The target is a JAB domain-containing protein from a Candidatus Rokubacteria bacterium: MILTAEEISAIREHAEADYPRECCGVVLTNGVERRLMRFRNSQDEMHRRDPAKFPRDATRAYYVDGADQRKMYDLMDKGFELSVIYHSHPDTDAYFSPTDKDQAAPPPTREPVWPGITYVVLSVRKGCAAECAAFRWADATGDFVEVHRAPAGGSGRV

The starting binder is a nanobody, numbered sequentially along its chain: QVQLQESGGGLVQPGGSLRLSCAASGSISGAIYVGWYRQDPGKGRELVALITRSGRLIYAGSVKGRFTISRDNAKNTVYLEMSSLKPEDTAVYYCNALLKININPHDDFWGQGTQVTVSS

Predicted starting complex, target first:
């Protein structure tokens, strides 16, 4: 199980609410509890502050500020582990782009930042949540592979 | 915010040795990679050596067998032991780190650089 039905529903709502901006967030678990954290996308602020370093606005990228990341790490200090990182693709497909791969396993080493987690990409078209897809690192191929895909309007667990 | 400070550069004769140190102001134990790049004036930075999170060592072909990278996590320090130095090793050497604790990979860190000059 990657996401519960309740988590998928909440993530779809998040993606629609943030459209046309990318949404982003995480699911943490300690084996007993699951915690969904929906982050604010601060990419527009980064783009305005330093457009040379951050050439994309929030419609094509996301940025999680330090305060939100600290909240996530505070839960990790209490025994929670990262299970899912999700983000949305406004008006494009649910695929794991070269940019997504570079964030998840950065060059030059190409080692996964978060070994064993699942990345979920949700497509949002014209303000409506559409298909989503899940991706994991495959040691055998040295690349990310799609492990699940749900069509638009799917409400079951993933 | 992690700050990186290089030291140990200087002037050395061909065939000589130097040890570069990079002191980090915070923990680097969870870093995705730490290591060294170098730059000639007017050129881009080129990879010299990196240590990955898994402990793999990556060297540029031009320095393999002559340079050794290591780290001391207790001291938050990365080292570059350089031996059999050649004039073409003359460059500014930069410490670089990418830290795991940031979901945003744009937060790699760079030092200010230390000059290494190899000449007779």
């Amino acid at each position: 199980m990657i996401l519960t039905a309740e988590e998928i529903s909440a993530i779809r709502e998040h993606a629609e609410a943030d459209y046309p901006r990318e949404c982003c967030g995480v699911v943490l678990t300690n084996g007993v509890e699951r915690r969904l954290m929906r982050f604010r996308n601060s990419q527009d602020e980064m783009h305005r502050r330093d457009p040379a370093k951050f050439p994309r606005d929030a419609t094509r990228a996301y940025y999680v500020d330090g305060a939100d990341q600290r909240k996530m790490y505070d839960l990790m200090d209490k025994g929670f582990e990262l299970s899912v990182i999700y983000h949305s693709h406004p008006d494009t497909d649910a695929y794991f782009s070269p940019t997504d791969k570079d964030q998840a396993a950065p060059p030059p080493t190409r080692e996964p930042v978060w070994p064993g987690i699942t990345y979920v990409v949700l497509s949002v078209r014209k303000g409506c949540a559409a298909e989503c897809a899940a991706f994991r690192w495959a040691d055998a191929t040295g690349d990310f592979v799609e492990v699940h895909r749900a069509p638009a309007g799917g409400s079951g667990r993933v | 915010q992690v700050q990186l400070q290089e030291s140990g550069g200087g002037l050395v004769q061909p065939g000589g040795s130097l040890r570069l140190s990079c002191a980090a102001s915070g923990s680097i134990s969870g870093a995705i990679y730490v290591g060294w790049y170098r730059q000639d004036p007017g050129k881009g930075r080129e990879l010299v050596a990196l240590i990955t999170r898994s402990g793999r060592l990556i060297y540029a072909g031009s320095v393999k067998g002559r340079f050794t990278i290591s780290r001391d996590n207790a001291k938050n320090t990365v080292y570059l032991e350089m031996s059999s130095l050649k004039p073409e090793d003359t460059a500014v050497y930069y410490c670089n780190a990418l830290l795991k604790i940031n979901i945003n990979p744009h937060d790699d860190f760079w030092g200010q650089g230390t000059q290494v000059t190899v000449s007779s």

All structures here, and every verdict on whether a mutation strengthened, weakened or preserved binding, came from computation rather than measurement.

## Round 1: I32Y and I103T

With I32Y and I103T in the nanobody, predicted affinity was lower, so the starting design stayed. I32 in CDR1 had packed against target V113, while I103 in CDR3 lay against target M72 and made a backbone hydrogen bond to target Q69. The variant could not be placed reliably. Either the bulky tyrosine or the smaller, polar threonine may have spoiled a hydrophobic fit.

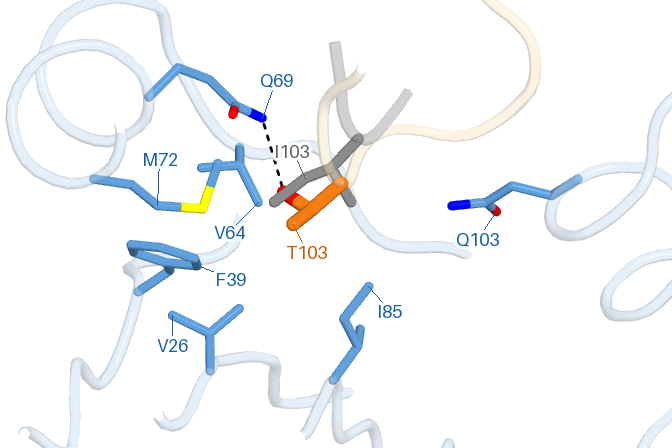
I103T near target V64, Q69, M72 and I85, with the old side chain gray, the new one orange and target residues blue. Throughout, dashed lines are the polar contacts of just the one model drawn; the text goes by what most predictions agree on, which may be fewer bonds.

## Round 2: Y33L and T52N

Y33L with T52N was predicted to be harmful. Binder Y33 (CDR1) and T52 (CDR2) had both rested on target T109, and T52 also hydrogen bonded to target E111. No dependable model of the complex emerged. Asparagine can still donate a hydrogen bond, so losing the aromatic ring was perhaps the greater cost.

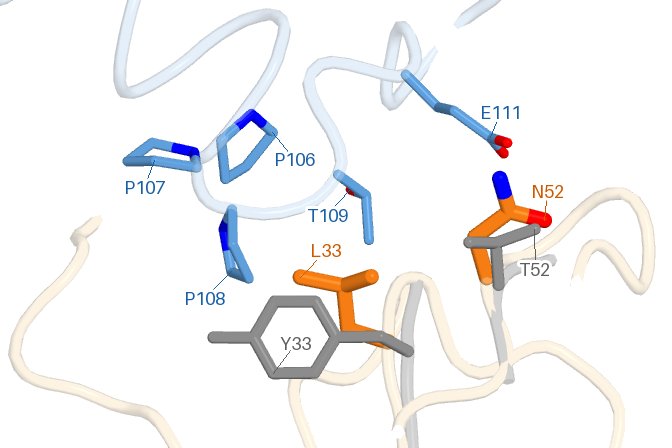
Y33L and T52N overlaid on the earlier pose, beside target P108, T109 and E111.

## Round 3: Y33G and N104P

The pair Y33G and N104P was computed to be unfavorable. In CDR3, N104 had packed on target Y63 and hydrogen bonded to the backbone of target V64. Proline cannot donate such a bond, and glycine leaves no side chain to cover target T109. Either could explain why the variant's position was uncertain.

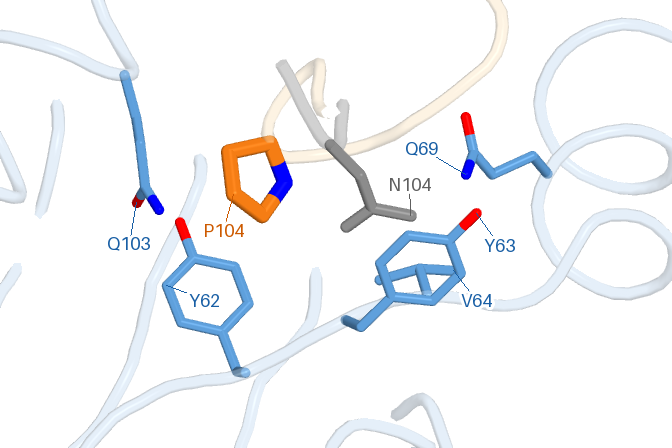
N104P near target Y62, Y63 and V64.

## Round 4: Y33V and N102K

Predicted affinity was also lower for Y33V with N102K. Binder N102, in CDR3, had hydrogen bonded to target Q69 and, through its backbone, to target Y73, both helix residues. With no trustworthy pose, the effect of a long, charged lysine could not be separated from that of shrinking Y33.

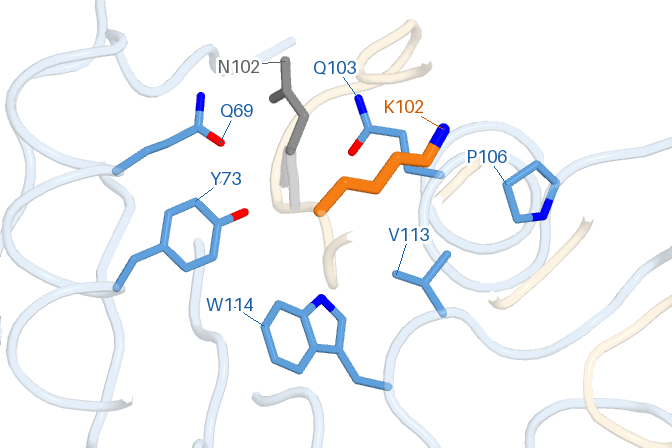
N102K near target Q69, Y73 and W114.

## Round 5: R56Y and N104H

R56Y and N104H together were predicted to be harmful, leaving the starting design in place. R56 in CDR2 had only grazed target E111, whereas N104 bonded to the backbone of target V64. The variant found no convincing placement. Histidine is polar too, but its ring may not have suited the space that asparagine occupied.

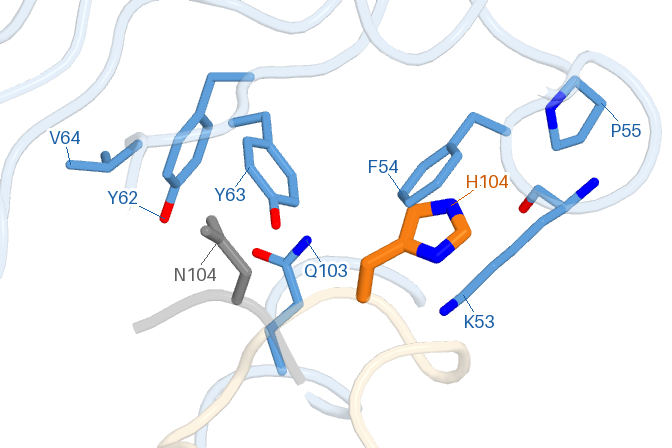
N104H overlaid on the earlier pose, near target Y62, Y63 and V64.

## Round 6: T52P and D107E

With T52P and D107E, predicted affinity was much higher, and this became the best design so far. Binder P52 still packed against target T109 and E111, despite losing threonine's hydrogen bond. In CDR3, D107 had brushed target Y63, and E107 found no stable partner.

Elsewhere, binder N102 gained packing on target Y73, and binder H106 reached target P106 and the backbone of target Q103, while binder P105 lost its packing on Q103. Proline may have stiffened CDR2 in a useful shape, but the local contacts did not explain so large a gain, and neither mutation was tested alone.

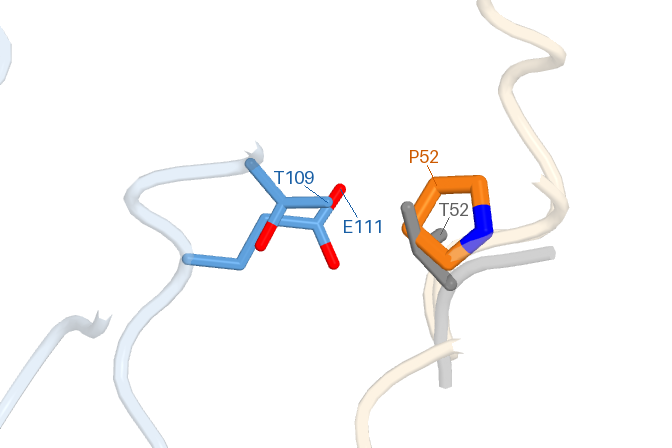
T52P beside target T109 and E111.

## Round 7: N102W and N104M

N102W with N104M was computed to be strongly unfavorable. Binder W102 lay against target G66 and Q69 and made a backbone bond to target Y73, but lost asparagine's hydrogen bond to Q69. Binder M104 packed on target Y62 and Q103 instead of Y63 and V64, giving up the bond to the V64 backbone. Binder I103 lost V64 too, suggesting that the larger side chains had displaced the loop.

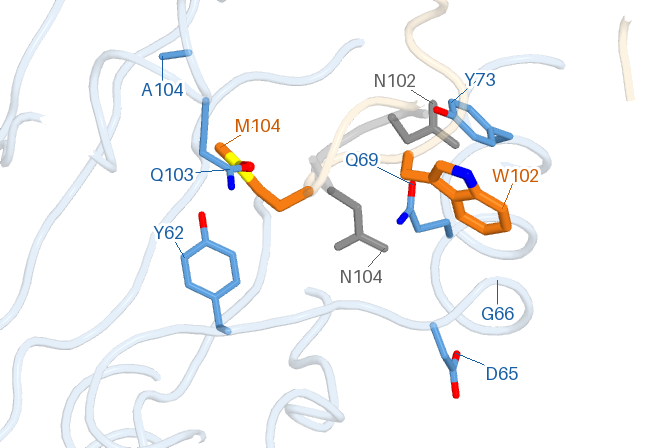
N102W and N104M among target Y62, G66, Q69, Y73 and Q103.

## Round 8: Y33S and N102I

Predicted affinity was much lower with Y33S and N102I, and the round 6 design stayed. There, binder Y33 covered target P108 and T109, while binder N102 packed on target Q69, M72 and Y73. The variant gave no reliable complex. Serine is probably too small to replace the ring, and isoleucine's side chain cannot hydrogen bond to Q69.

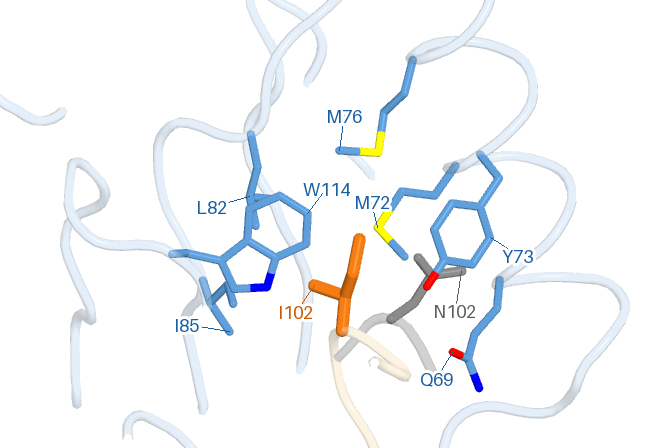
N102I near target Q69, M72 and Y73.

## Round 9: R53Y and I101L

The combination of R53Y and I101L was predicted to be very harmful. R53 in CDR2 had hydrogen bonded to the backbone of target V113, and I101 in CDR3 hardly met target Q69. The variant could not be positioned with confidence, and those sparse contacts did not explain the size of the loss.

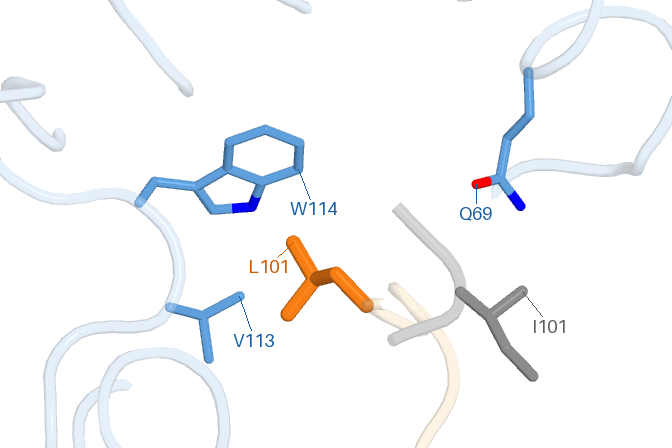
I101L overlaid on the earlier pose, near target Q69, V113 and W114.

## Round 10: S54F and I103F

S54F and I103F gave a much lower predicted affinity. S54 in CDR2 had bonded to target E111 through both side chain and backbone. Binder I103 had sat in a hydrophobic pocket formed by target V26, F39, V64, M72 and I85. No credible pose remained, plausibly because phenylalanine removed a hydroxyl at one site and crowded the other.

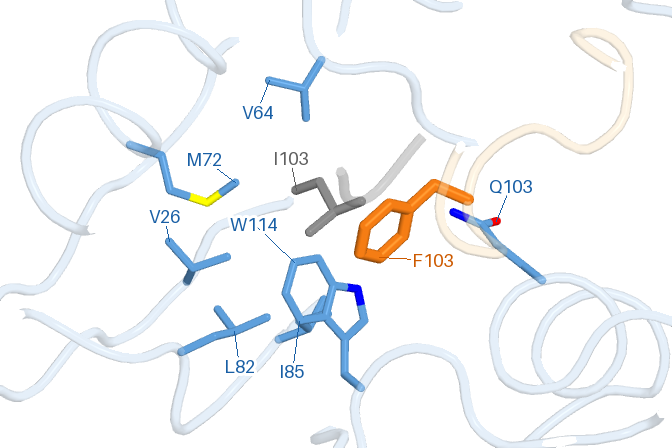
I103F overlaid on the earlier pose, among target V26, V64, M72, L82 and I85.

## Round 11: Y33A and N104P

Y33A with N104P was computed to be highly unfavorable, and the placement was again uncertain. Alanine offers little surface for target P108 and T109, and proline can neither reproduce asparagine's bond to target V64 nor adopt as many backbone shapes. This echoed round 3 without separating the two positions.

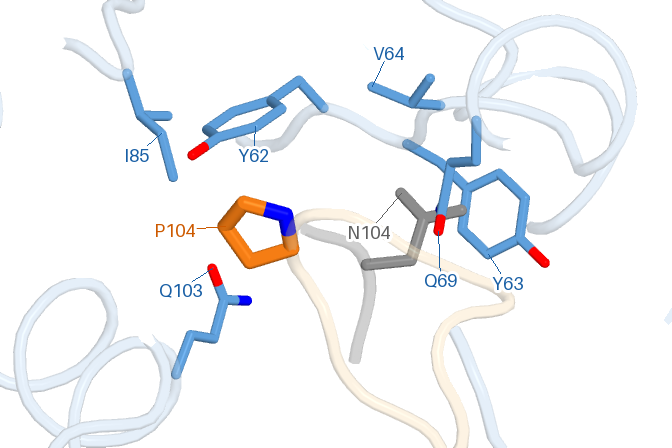
N104P near target Y63, V64 and Q103.

## Round 12: I58L and I101T

I58L and I101T were predicted to be helpful, and both were carried forward. In CDR2, L58 touched target P108 as well as T109, which isoleucine had already reached. Binder T101, like its predecessor, only skimmed target Q69.

Binder Y33 gained packing on target P107, binder L50 on target T109, and binder N104 added a backbone bond to target Q103, although binder H106 lost target P106. A closer fit around the proline-rich loop seemed the likeliest benefit, but threonine may have contributed.

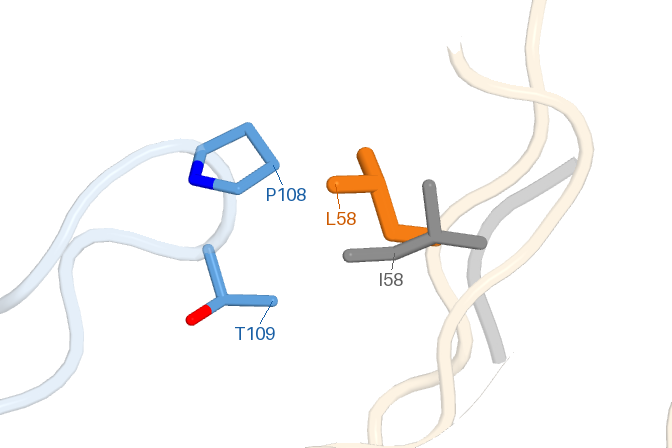
I58L beside target P108 and T109.

## Round 13: I32V and P52N

With I32V and P52N, predicted affinity was far lower. The shorter binder V32 kept target V113 but no longer reached target P106. Binder N52 gained a hydrogen bond to target E111 but lost T109, as did binder L50, and binder S54 lost its bonds to E111. The new bond apparently did not make up for the lost contacts.

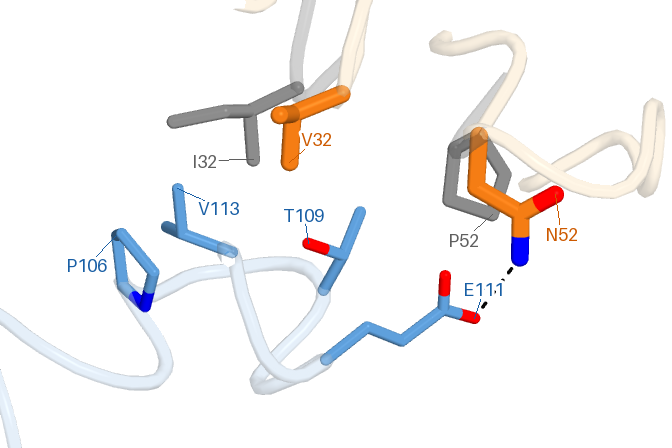
P52N and I32V near target P106, T109, E111 and V113.

## Round 14: R53W and N102S

R53W with N102S was predicted to be harmless but no improvement, so the round 12 design stayed. Binder W53 traded the bond to target V113 for packing on target P115. Binder S102 lost target M72 but kept packing on Y73 and made backbone bonds to target Y73 and W114. Gains and losses may have balanced, and the arginine was evidently replaceable in this setting.

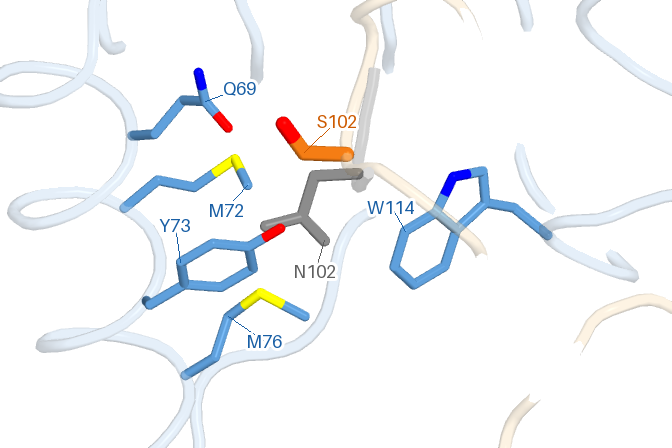
N102S near target M72, Y73 and W114.

## Round 15: Y33P and N104M

Y33P and N104M were computed to be strongly unfavorable. Binder Y33 had by now been packing along target P107, P108 and T109 and hydrogen bonding to the P107 backbone. Proline lacks both that reach and the hydroxyl, and methionine lacks the amide with which N104 could bond to target V64. Either loss might account for the absence of a reliable pose.

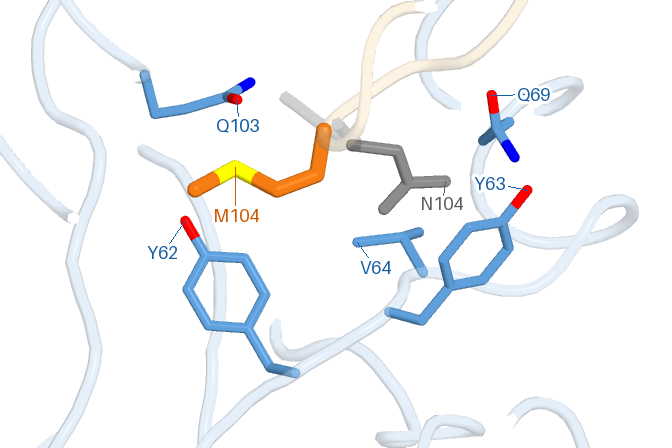
N104M overlaid on the earlier pose, near target Y63, V64 and Q103.

## Round 16: P52N and N102Y

Predicted affinity was about unchanged with P52N and N102Y, and neither was kept. Binder N52 again bonded to target E111 and lost T109, while binder S54 lost its backbone bond to E111. Binder Y102 gave up a hydrogen bond to target Y73 but spread across target M72, Y73, M76 and W114. That packing may have offset a cost at position 52. Alternatively, P52N was mild and I32V drove the drop in round 13.

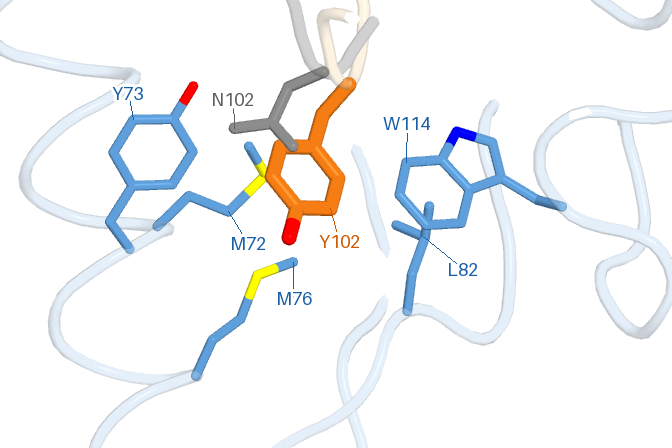
N102Y among target M72, Y73, M76 and W114.

## Round 17: K100R and P105F

The CDR3 mutations K100R and P105F were computed to be favorable, giving a new best design so far. Lysine had lain against target V113 and W114, whereas R100 kept W114 and hydrogen bonded to target Y73. Proline had scarcely touched target Y63 and Q103, but F105 packed on target K53, F54 and Y63.

The loop's other contacts shifted: binder N102 moved from target Y73 to Y63 and V64, binder N104 left Y63, and binder I103 left target F39. Both arginine's polar reach and phenylalanine's fit against aromatic neighbors plausibly helped.

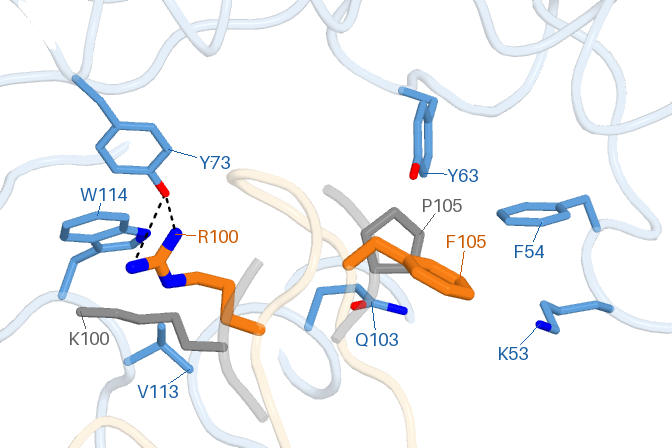
K100R and P105F with target K53, F54, Y63, Y73 and W114.

## Round 18: I32F and R100S

I32F with R100S was predicted to be harmful. Binder F32 held on to target V113 but lost P106, as valine had. Binder S100 made no lasting contact, apparently too short to reach target Y73 or W114, and binder I103 lost its backbone bond to W114.

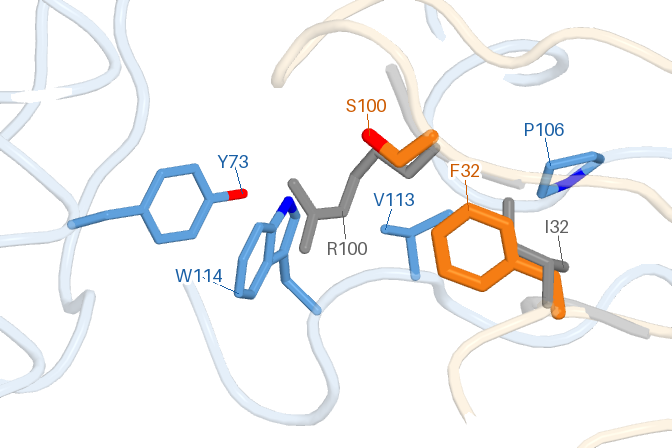
I32F and R100S near target Y73, P106, V113 and W114.

## What the predictions favor

The best design overall came from round 17 and carried T52P, I58L, K100R, I101T, P105F and D107E. Its modelled interface was confident, and its predicted affinity was much higher than at the start.

Final sequence: QVQLQESGGGLVQPGGSLRLSCAASGSISGAIYVGWYRQDPGKGRELVALIPRSGRLLYAGSVKGRFTISRDNAKNTVYLEMSSLKPEDTAVYYCNALLRTNINFHEDFWGQGTQVTVSS

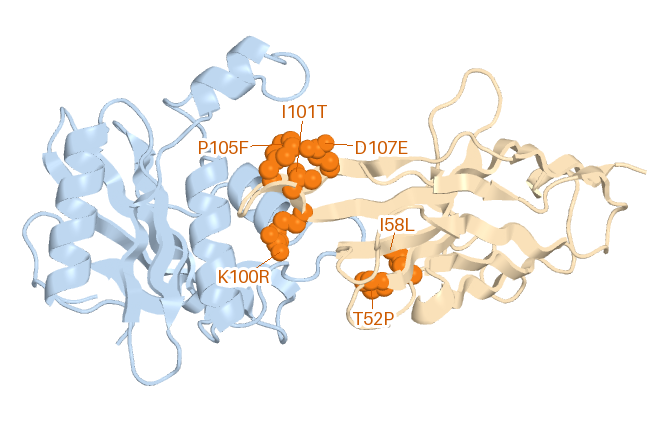
The final complex, with the target pale blue, the binder pale orange and side chains that differ from the start as orange spheres.

Because mutations came in pairs, preferences at single positions are inferences. Along the target loop from P106 to V113, the predictions favor close packing by binder I32, Y33, L50, P52, L58 and L98, with a small hydrogen bond donor, S54, facing target E111.

In CDR3, they favor a branched hydrophobic residue, I103, against target V64, M72, L82, I85 and W114. Around it, they favor the long, polar R100 at target Y73 and W114, the aromatic F105 at target K53, F54 and Y63, and asparagine at 104, which ended up against target Y62. In the final model, binder H106 also hydrogen bonded to target D102 and Q103, and binder E107 formed a salt bridge with target K53.

Binder positions 53 and 102 tolerated some substitutions, though 102 was not retested after it shifted to bond with the target V64 backbone. The predictions argue against shrinking Y33, replacing I32, I103 or N104, putting a bulky hydrophobic residue at 54, or shortening R100, since every variant containing such a change had lower predicted affinity.